A binder to this site must cover a mixed surface, in which aromatic and aliphatic side chains lie among charges of both signs. Burying the former is favorable, but any charge stripped of water along the way needs a partner. The target is a LexA repressor DNA-binding domain-containing protein from Lederbergia galactosidilytica.

Target sequence: MNRSNQGAFKTRNLSWRQKEIILAIKEYVEDNGYPPSYRELTNLVGLKSVSTLAGHLDRLKAKGYVSFMPGLPRTLSLNKEINVE

Starting minibinder, 94 residues: DLLGADSSTPEGRRAIEEYYTENVVEPAAEAFEREILARLAASGSVSDREFILAAMRYIDAADRQIADLPRSISEVLQDRFNARADEIYDRLMQ

In silico complex, binder last:
């Protein structure tokens, strides 16, 4: 149990799209051993543009859920424990 | 203009929002809740992963029905569905 995180799915500060993005990153890393590119992640979550995805990732970074190095591929990481069964 | 309402006025936008809330958002949320209840009855549990993926199917289907609306209106409708999914999660997944 992660009380300091407020549980990603119990908080209403993330949209269901943003929760899907977190899930997709987690599963991609589990399957591949490295994080997805922005283009791969855009396609995985069914968004129309990388720009829309980047906006979501910026908001997730501001809220402390993800980290990444701008301009460097495959640097996404999940900062907070996500309780997904 | 839409449904005889003028989307350039606040009153017209509100009328369009309420029409689509009643005819797209609420029916989609109700169908989503019925699916989660059916899964709970059949399997005894629904994981957070299963909930997210099911919710996104209904969100994506609703988004297709409202794709031609002005973005300011479609964003309100998307926010309303997200709030309904939060309510359903809180009631059924706790």
């Amino acid at each position: 149990m992660n009380r300091s995180n407020q549980g990603a799915f119990k908080t209403r500060n993330l949209s269901w799209r943003q929760k899907e993005i977190i899930l997709a990153i987690k599963e991609y890393v589990e399957d591949n051993g490295y994080p997805p590119s922005y283009r791969e992640l855009t396609n995985l979550v069914g968004l129309k543009s990388v720009s829309t995805l980047a906006g979501h990732l910026d908001r997730l970074k501001a809220k402390g859920y993800v980290s990444f190095m701008p301009g460097l591929p495959r640097t996404l990481s999940l900062n907070k424990e996500i309780n997904v069964e | 203009d839409l449904l005889g309402a003028d989307s350039s006025t606040p009153e017209g936008r509100r009328a369009i929002e309420e029409y689509y809330t009643e005819n797209v958002v609420e029916p989609a949320a109700e169908a989503f809740e019925r699916e989660i209840l059916a899964r709970l009855a059949a399997s005894g549990s629904v994981s957070d992963r299963e909930f997210i993926l099911a919710a996104m199917r209904y969100i994506d289907a609703a988004d297709r029905q409202i794709a031609d609306l002005p973005r300011s209106i479609s964003e309100v409708l998307q926010d309303r569905f997200n709030a309904r999914a939060d309510e359903i999660y809180d009631r059924l997944m706790q």

All structures and outcomes here come from computation, not from experiment. Each variant is built on, and compared with, the best design so far, called the template. Initially, the binder's helices 2 and 3 surround the target's Trp16, with salt bridges nearby.

## Variant 1

In the R49Q, F51N variant, the binder's predicted hold on the target is much weaker. Binder Arg49 pairs with target Glu27, and binder Phe51 rests against target Trp16. The amides offer neither charge nor an aromatic ring, and no reliable complex emerges.

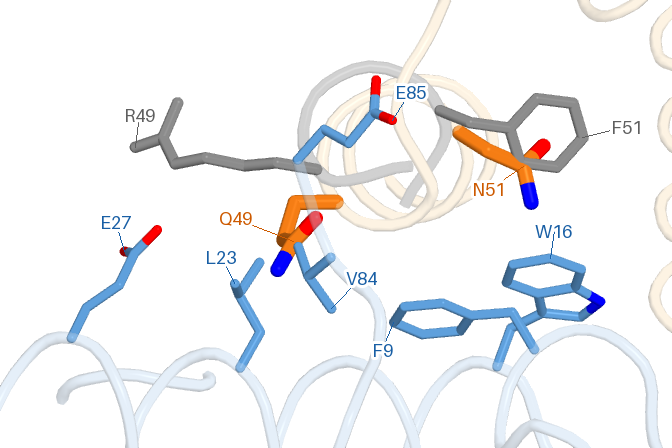
R49Q and F51N overlaid on the template's pose near target Trp16 and Glu27, with old side chains gray, new ones orange and target residues blue. These views use one predicted model apiece and draw its polar contacts as dashes; the text follows the consensus of the predictions, so the two can differ.

## Variant 2

Carrying F51R, I59K, N82D and D90N, the modelled complex appears far less stable. The edits put three charges near target Trp16 and neutralize the partner of target Arg12. With no dependable pose, their effects cannot be separated.

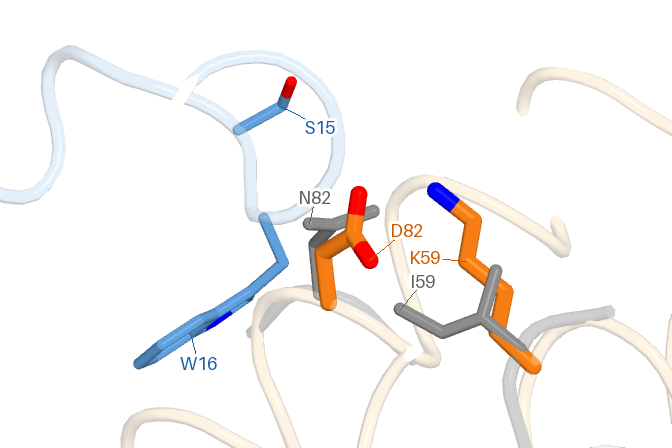
N82D and I59K overlaid on the template's pose, with target Ser15 and Trp16.

## Variant 3

Where I52M and M56W are made, predicted affinity falls sharply. Both original side chains lie against target Trp16 and Glu20. Longer or bulkier replacements may crowd this patch, though the placement is too uncertain to tell.

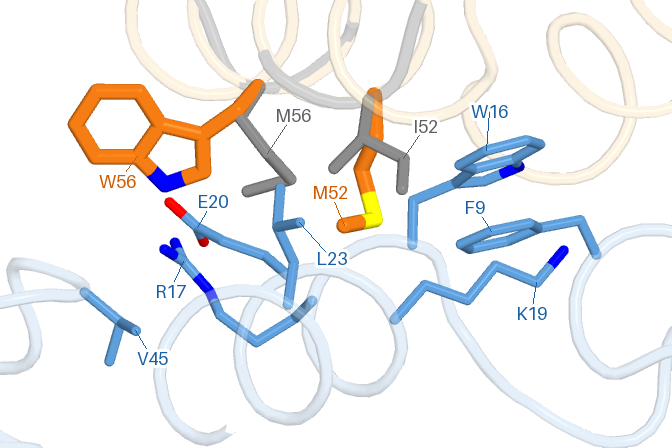
I52M and M56W overlaid on the template's pose, with target Trp16, Glu20 and Leu23.

## Variant 4

Should F51M, M56R, I59S and S74A be made, recognition is expected to improve. Where Met56 offered only packing, binder Arg56 forms a salt bridge with target Glu20 and a hydrogen bond to the Val45 backbone, plausibly outweighing repulsion from nearby target Arg17. The binder shifts: its Ala55 and Ser59 settle against target Trp16, Met51 and Ala74 make no lasting contact, and Asp60 loses target Arg17. All four edits enter the template together.

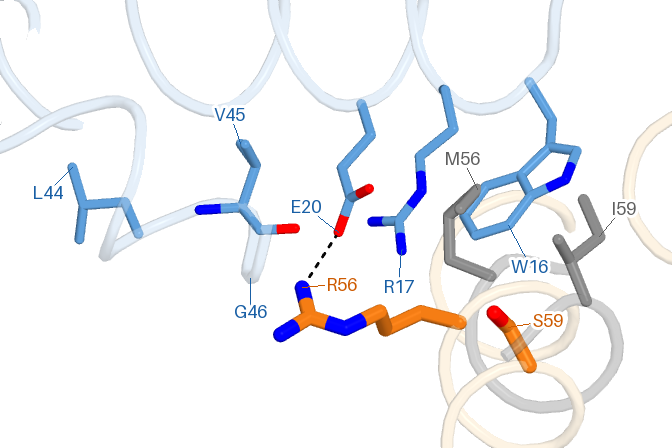
M56R and I59S with target Trp16, Arg17, Glu20 and Val45.

## Variant 5

With D1Q, I52D, R56S and S59V, the computed hold is much weaker, and no trustworthy pose results. The binder gives up Arg56 while placing Asp52 beside target Glu20, so repulsion may replace attraction.

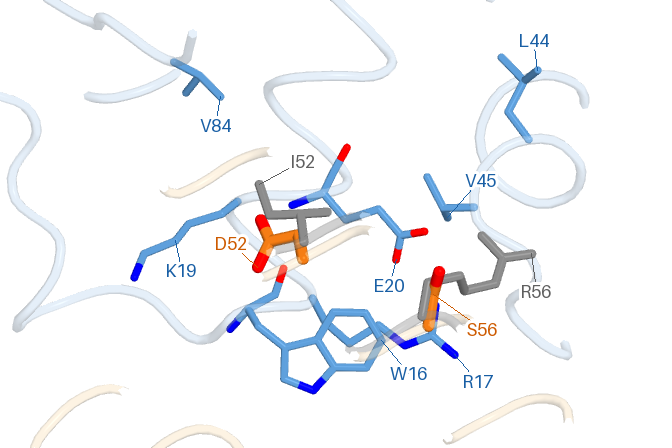
R56S and I52D overlaid on the template's pose, with target Lys19 and Glu20.

## Variant 6

Carrying R49F and F81D, the predicted complex appears far less stable and has no settled geometry. Binder Phe49 cannot pair with target Glu27, and Asp81 puts a charge where a ring grazed target Trp16. Either could be responsible.

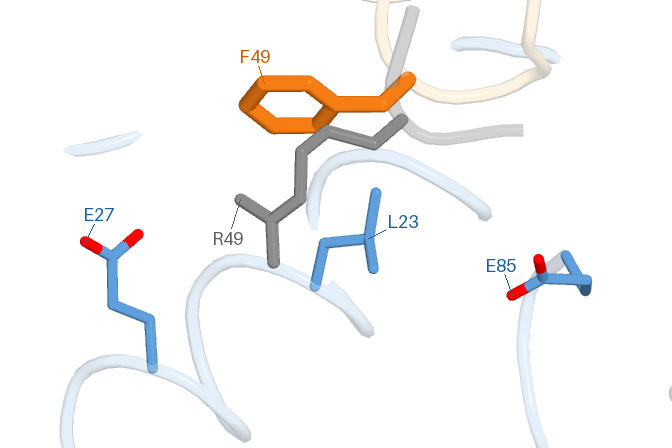
R49F with target Leu23, Glu27 and Glu85.

## Variant 7

Where D48G, A55E, R56A and S59D are made, modelled affinity drops steeply, leaving no credible pose. Two small binder residues against target Trp16 become acids, and target Glu20 loses its partner. Burying unpaired negative charge is a likely cost.

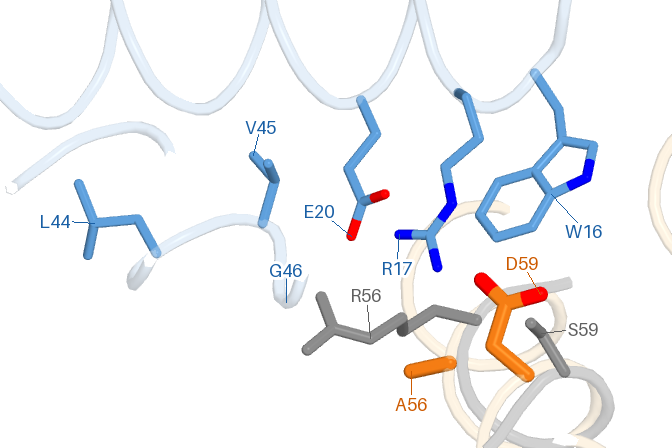
R56A and S59D overlaid on the template's pose, with target Trp16, Arg17 and Glu20.

## Variant 8

Should I52Y be made, predicted recognition deteriorates severely. Binder Ile52 nestles against target Lys19 and Glu20, whose side chains have nonpolar stems. Tyrosine yields no convincing complex, suggesting that this space suits a compact, branched group better than a ring.

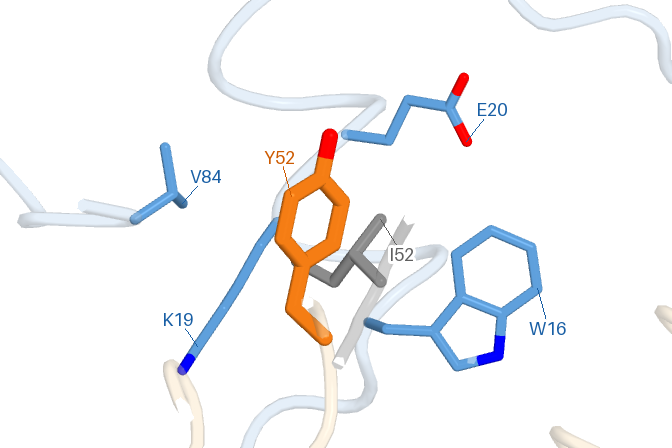
I52Y with target Trp16, Lys19 and Glu20.

## Variant 9

In the N82L variant, the modelled hold is much weaker. Binder Asn82 both touches and hydrogen-bonds to target Trp16. Leucine is similar in size but gives no reliable pose, so polarity probably matters here.

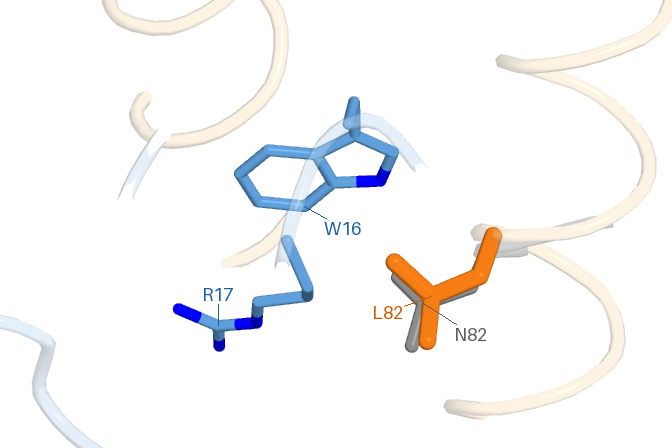
N82L overlaid on the template's pose, with target Trp16 and Arg17.

## Variant 10

Carrying I66T, the computed complex appears far more stable. Neither side chain at this helix 2 position keeps contact with the target, so the effect is presumably indirect. The pose shifts, and the binder's Asp48 gains a salt bridge to Lys19, its Arg49 a backbone hydrogen bond to Val84, and its Ser59 a hydrogen bond to Arg17. Binder Asn82 loses its hydrogen bond to target Trp16. I66T joins the template.

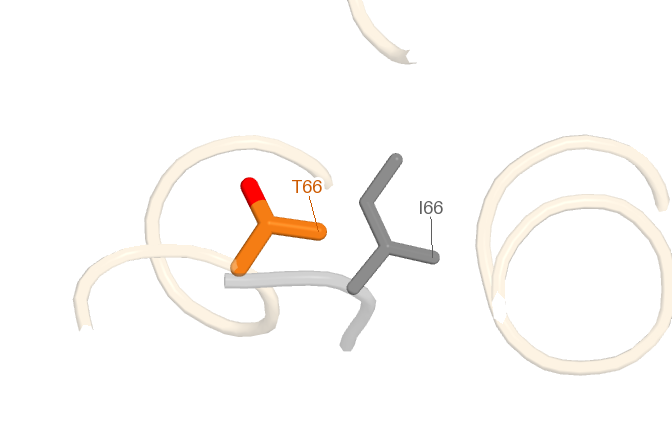
I66T, with no target residue close enough to draw.

## Variant 11

Where R49K and R71H are made, predicted affinity is roughly preserved. Binder Lys49 loses the salt bridge to target Glu27, but keeps the backbone bond to Val84 and lies against Val84 and Glu85. Binder His71 retains a hydrogen bond to the target's Lys48 backbone. The Glu27 pairing thus seems dispensable here, but the template stays unchanged.

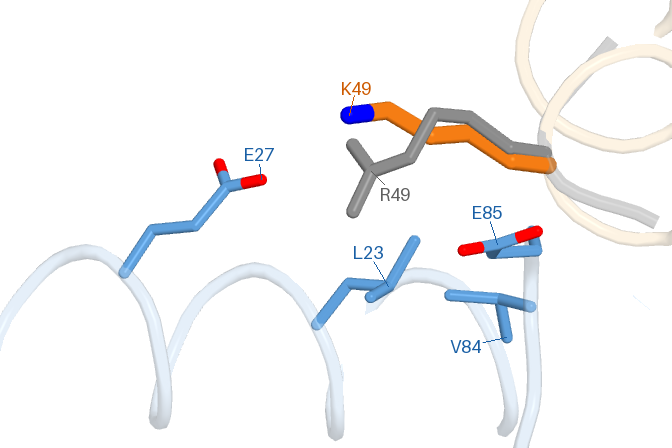
R49K with target Glu27, Val84 and Glu85.

## Variant 12

Should D48W, R56K, S59W and D86V be made, recognition is expected to deteriorate badly. The binder loses side chains that bond to target Lys19, Arg17 and the Trp16 backbone, and must fit two large rings. No dependable pose shows whether Lys56 could replace arginine.

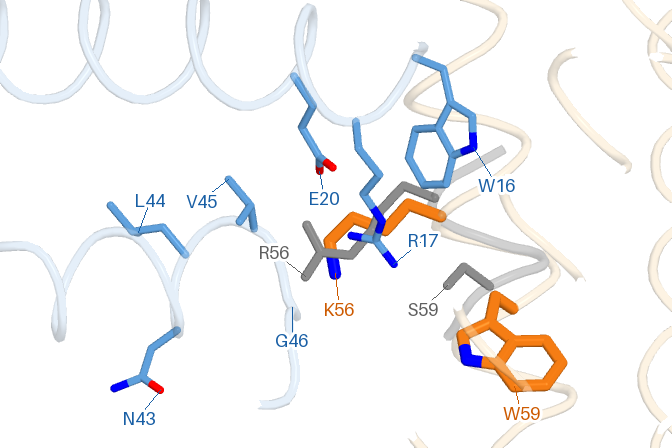
R56K and S59W overlaid on the template's pose, with target Trp16, Arg17 and Glu20.

## Variant 13

With S47D, E75K, F81Q and N82R, the predicted hold is much weaker and the placement unresolved. Binder Asp47, Lys75 and Arg82 would face like charges on target Glu85, Lys48 and Arg17, respectively, so repulsion is plausible. Target Trp16 also loses an aromatic neighbor.

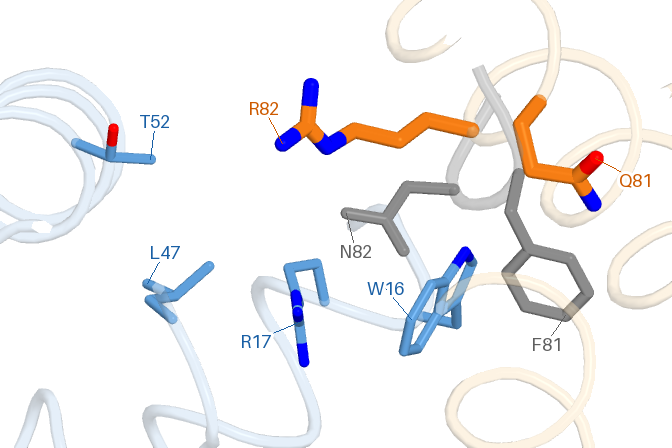
N82R and F81Q with target Trp16 and Arg17.

## Variant 14

Carrying R49Q, I52E, A55R and F81L, the modelled complex appears far less stable, with no clear pose. Binder Glu52 may repel target Glu20, while Arg55 may crowd target Trp16 where a methyl group fitted.

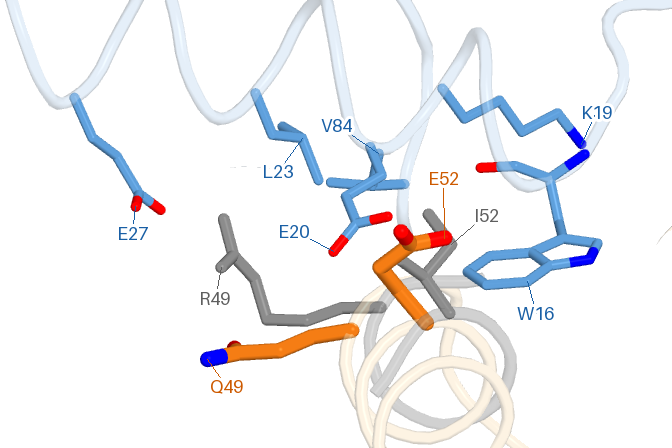
I52E and R49Q overlaid on the template's pose, with target Glu20 and Glu27.

## Variant 15

Where R49H and E75D are made, computed affinity falls sharply. Binder His49 only brushes the target. Binder Glu75 lay along target Lys48 and hydrogen-bonded to Ser49 and Thr52; aspartate keeps none of these contacts, perhaps because it is one carbon shorter. Binder Asp63 also loses its salt bridge to target Lys48.

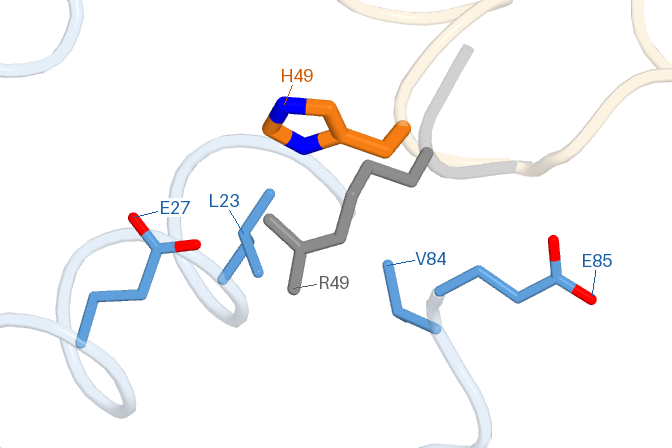
R49H with target Leu23, Glu27, Val84 and Glu85.

## Variant 16

Should E75N be made, predicted recognition deteriorates greatly. Binder Asn75 hydrogen-bonds to target Lys48 but no longer to Ser49 or Thr52, and the three polar contacts gained with I66T disappear. This single edit suggests that glutamate's reach, perhaps with its charge, anchors the pose.

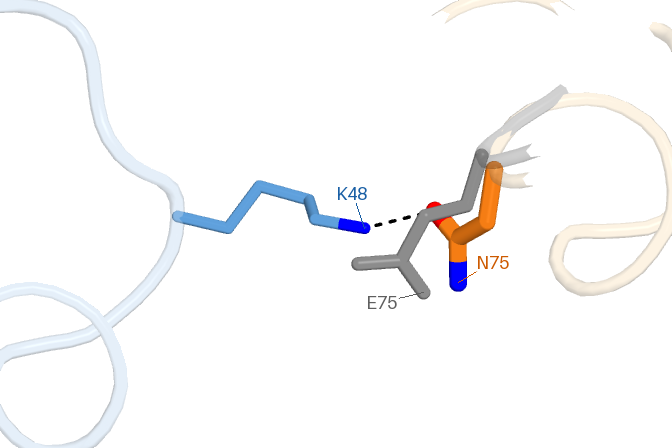
E75N beside target Lys48, with the template overlaid on the new pose.

## Variant 17

In the M51F, N82D variant, the predicted hold is stronger. Restored binder Phe51 meets target Trp16, which methionine did not steadily reach, although binder Tyr89 leaves that ring. Binder Asp82 turns a hydrogen bond with target Arg17 into a salt bridge. Either edit may drive the gain, and both enter the template. N82D also appeared in variant 2, so context evidently matters.

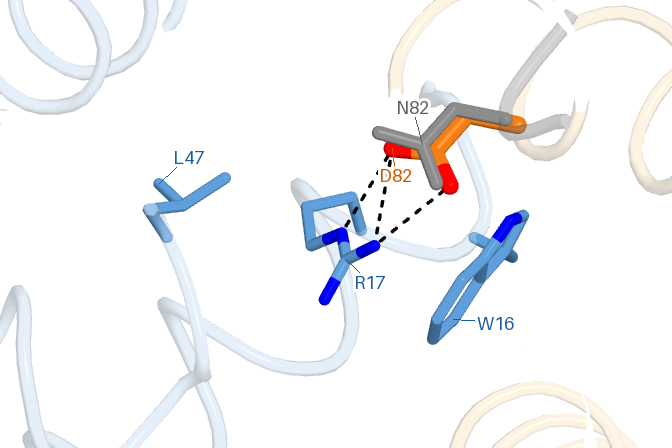
N82D with target Trp16, Arg17 and Leu47.

## Variant 18

Carrying R56A and D82N, the modelled complex appears far less stable. Binder Ala56 merely touches target Glu20, losing the salt bridge and a hydrogen bond to the Leu44 backbone, while Asn82 gives up target Arg17. The pose shifts, and binder Asp48 releases target Lys19. Since earlier templates tolerate Asn82, losing Arg56 is probably the larger cost.

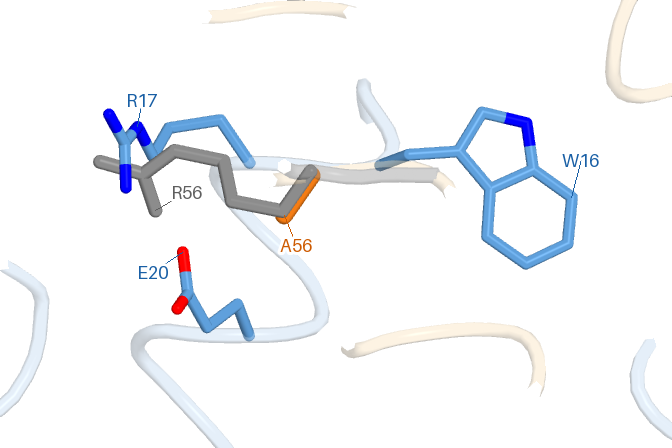
R56A near target Trp16, Arg17 and Glu20, with the template overlaid on the new pose.

## What the target asks of a binder

The best design is variant 17, which carries M56R, I59S, I66T, S74A and N82D and is predicted to bind far better than the start.

Its sequence: DLLGADSSTPEGRRAIEEYYTENVVEPAAEAFEREILARLAASGSVSDREFILAARRYSDAADRQTADLPRSIAEVLQDRFDARADEIYDRLMQ

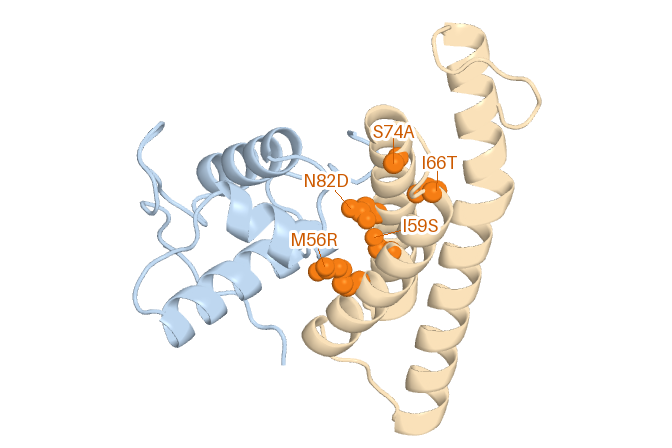
The final complex, with the target pale blue, the binder pale orange and side chains that differ from the start as orange spheres.

The predictions favor enclosing target Trp16 with the binder's aromatic Phe51 and Phe81 and small Ala55, Ser59 and Ala85. Around this core they favor matched charges: binder Arg56 with target Glu20, Asp82 with Arg17, Asp48 with Lys19, and Asp63 with Lys48. Binder position 49 accepts arginine or lysine beside the target's acidic tail.

Single edits give the firmest guidance, favoring compact isoleucine at binder position 52, a polar group at 82, long glutamate at 75 to reach target Ser49 and Thr52, and threonine at 66, outside the interface. The predictions argue against tyrosine at 52, leucine at 82 and a shortened side chain at 75. Less certainly, because the edits came in groups, they disfavor removing Arg56, putting bulk or charge at 55 and 59, and setting acids opposite target Glu20.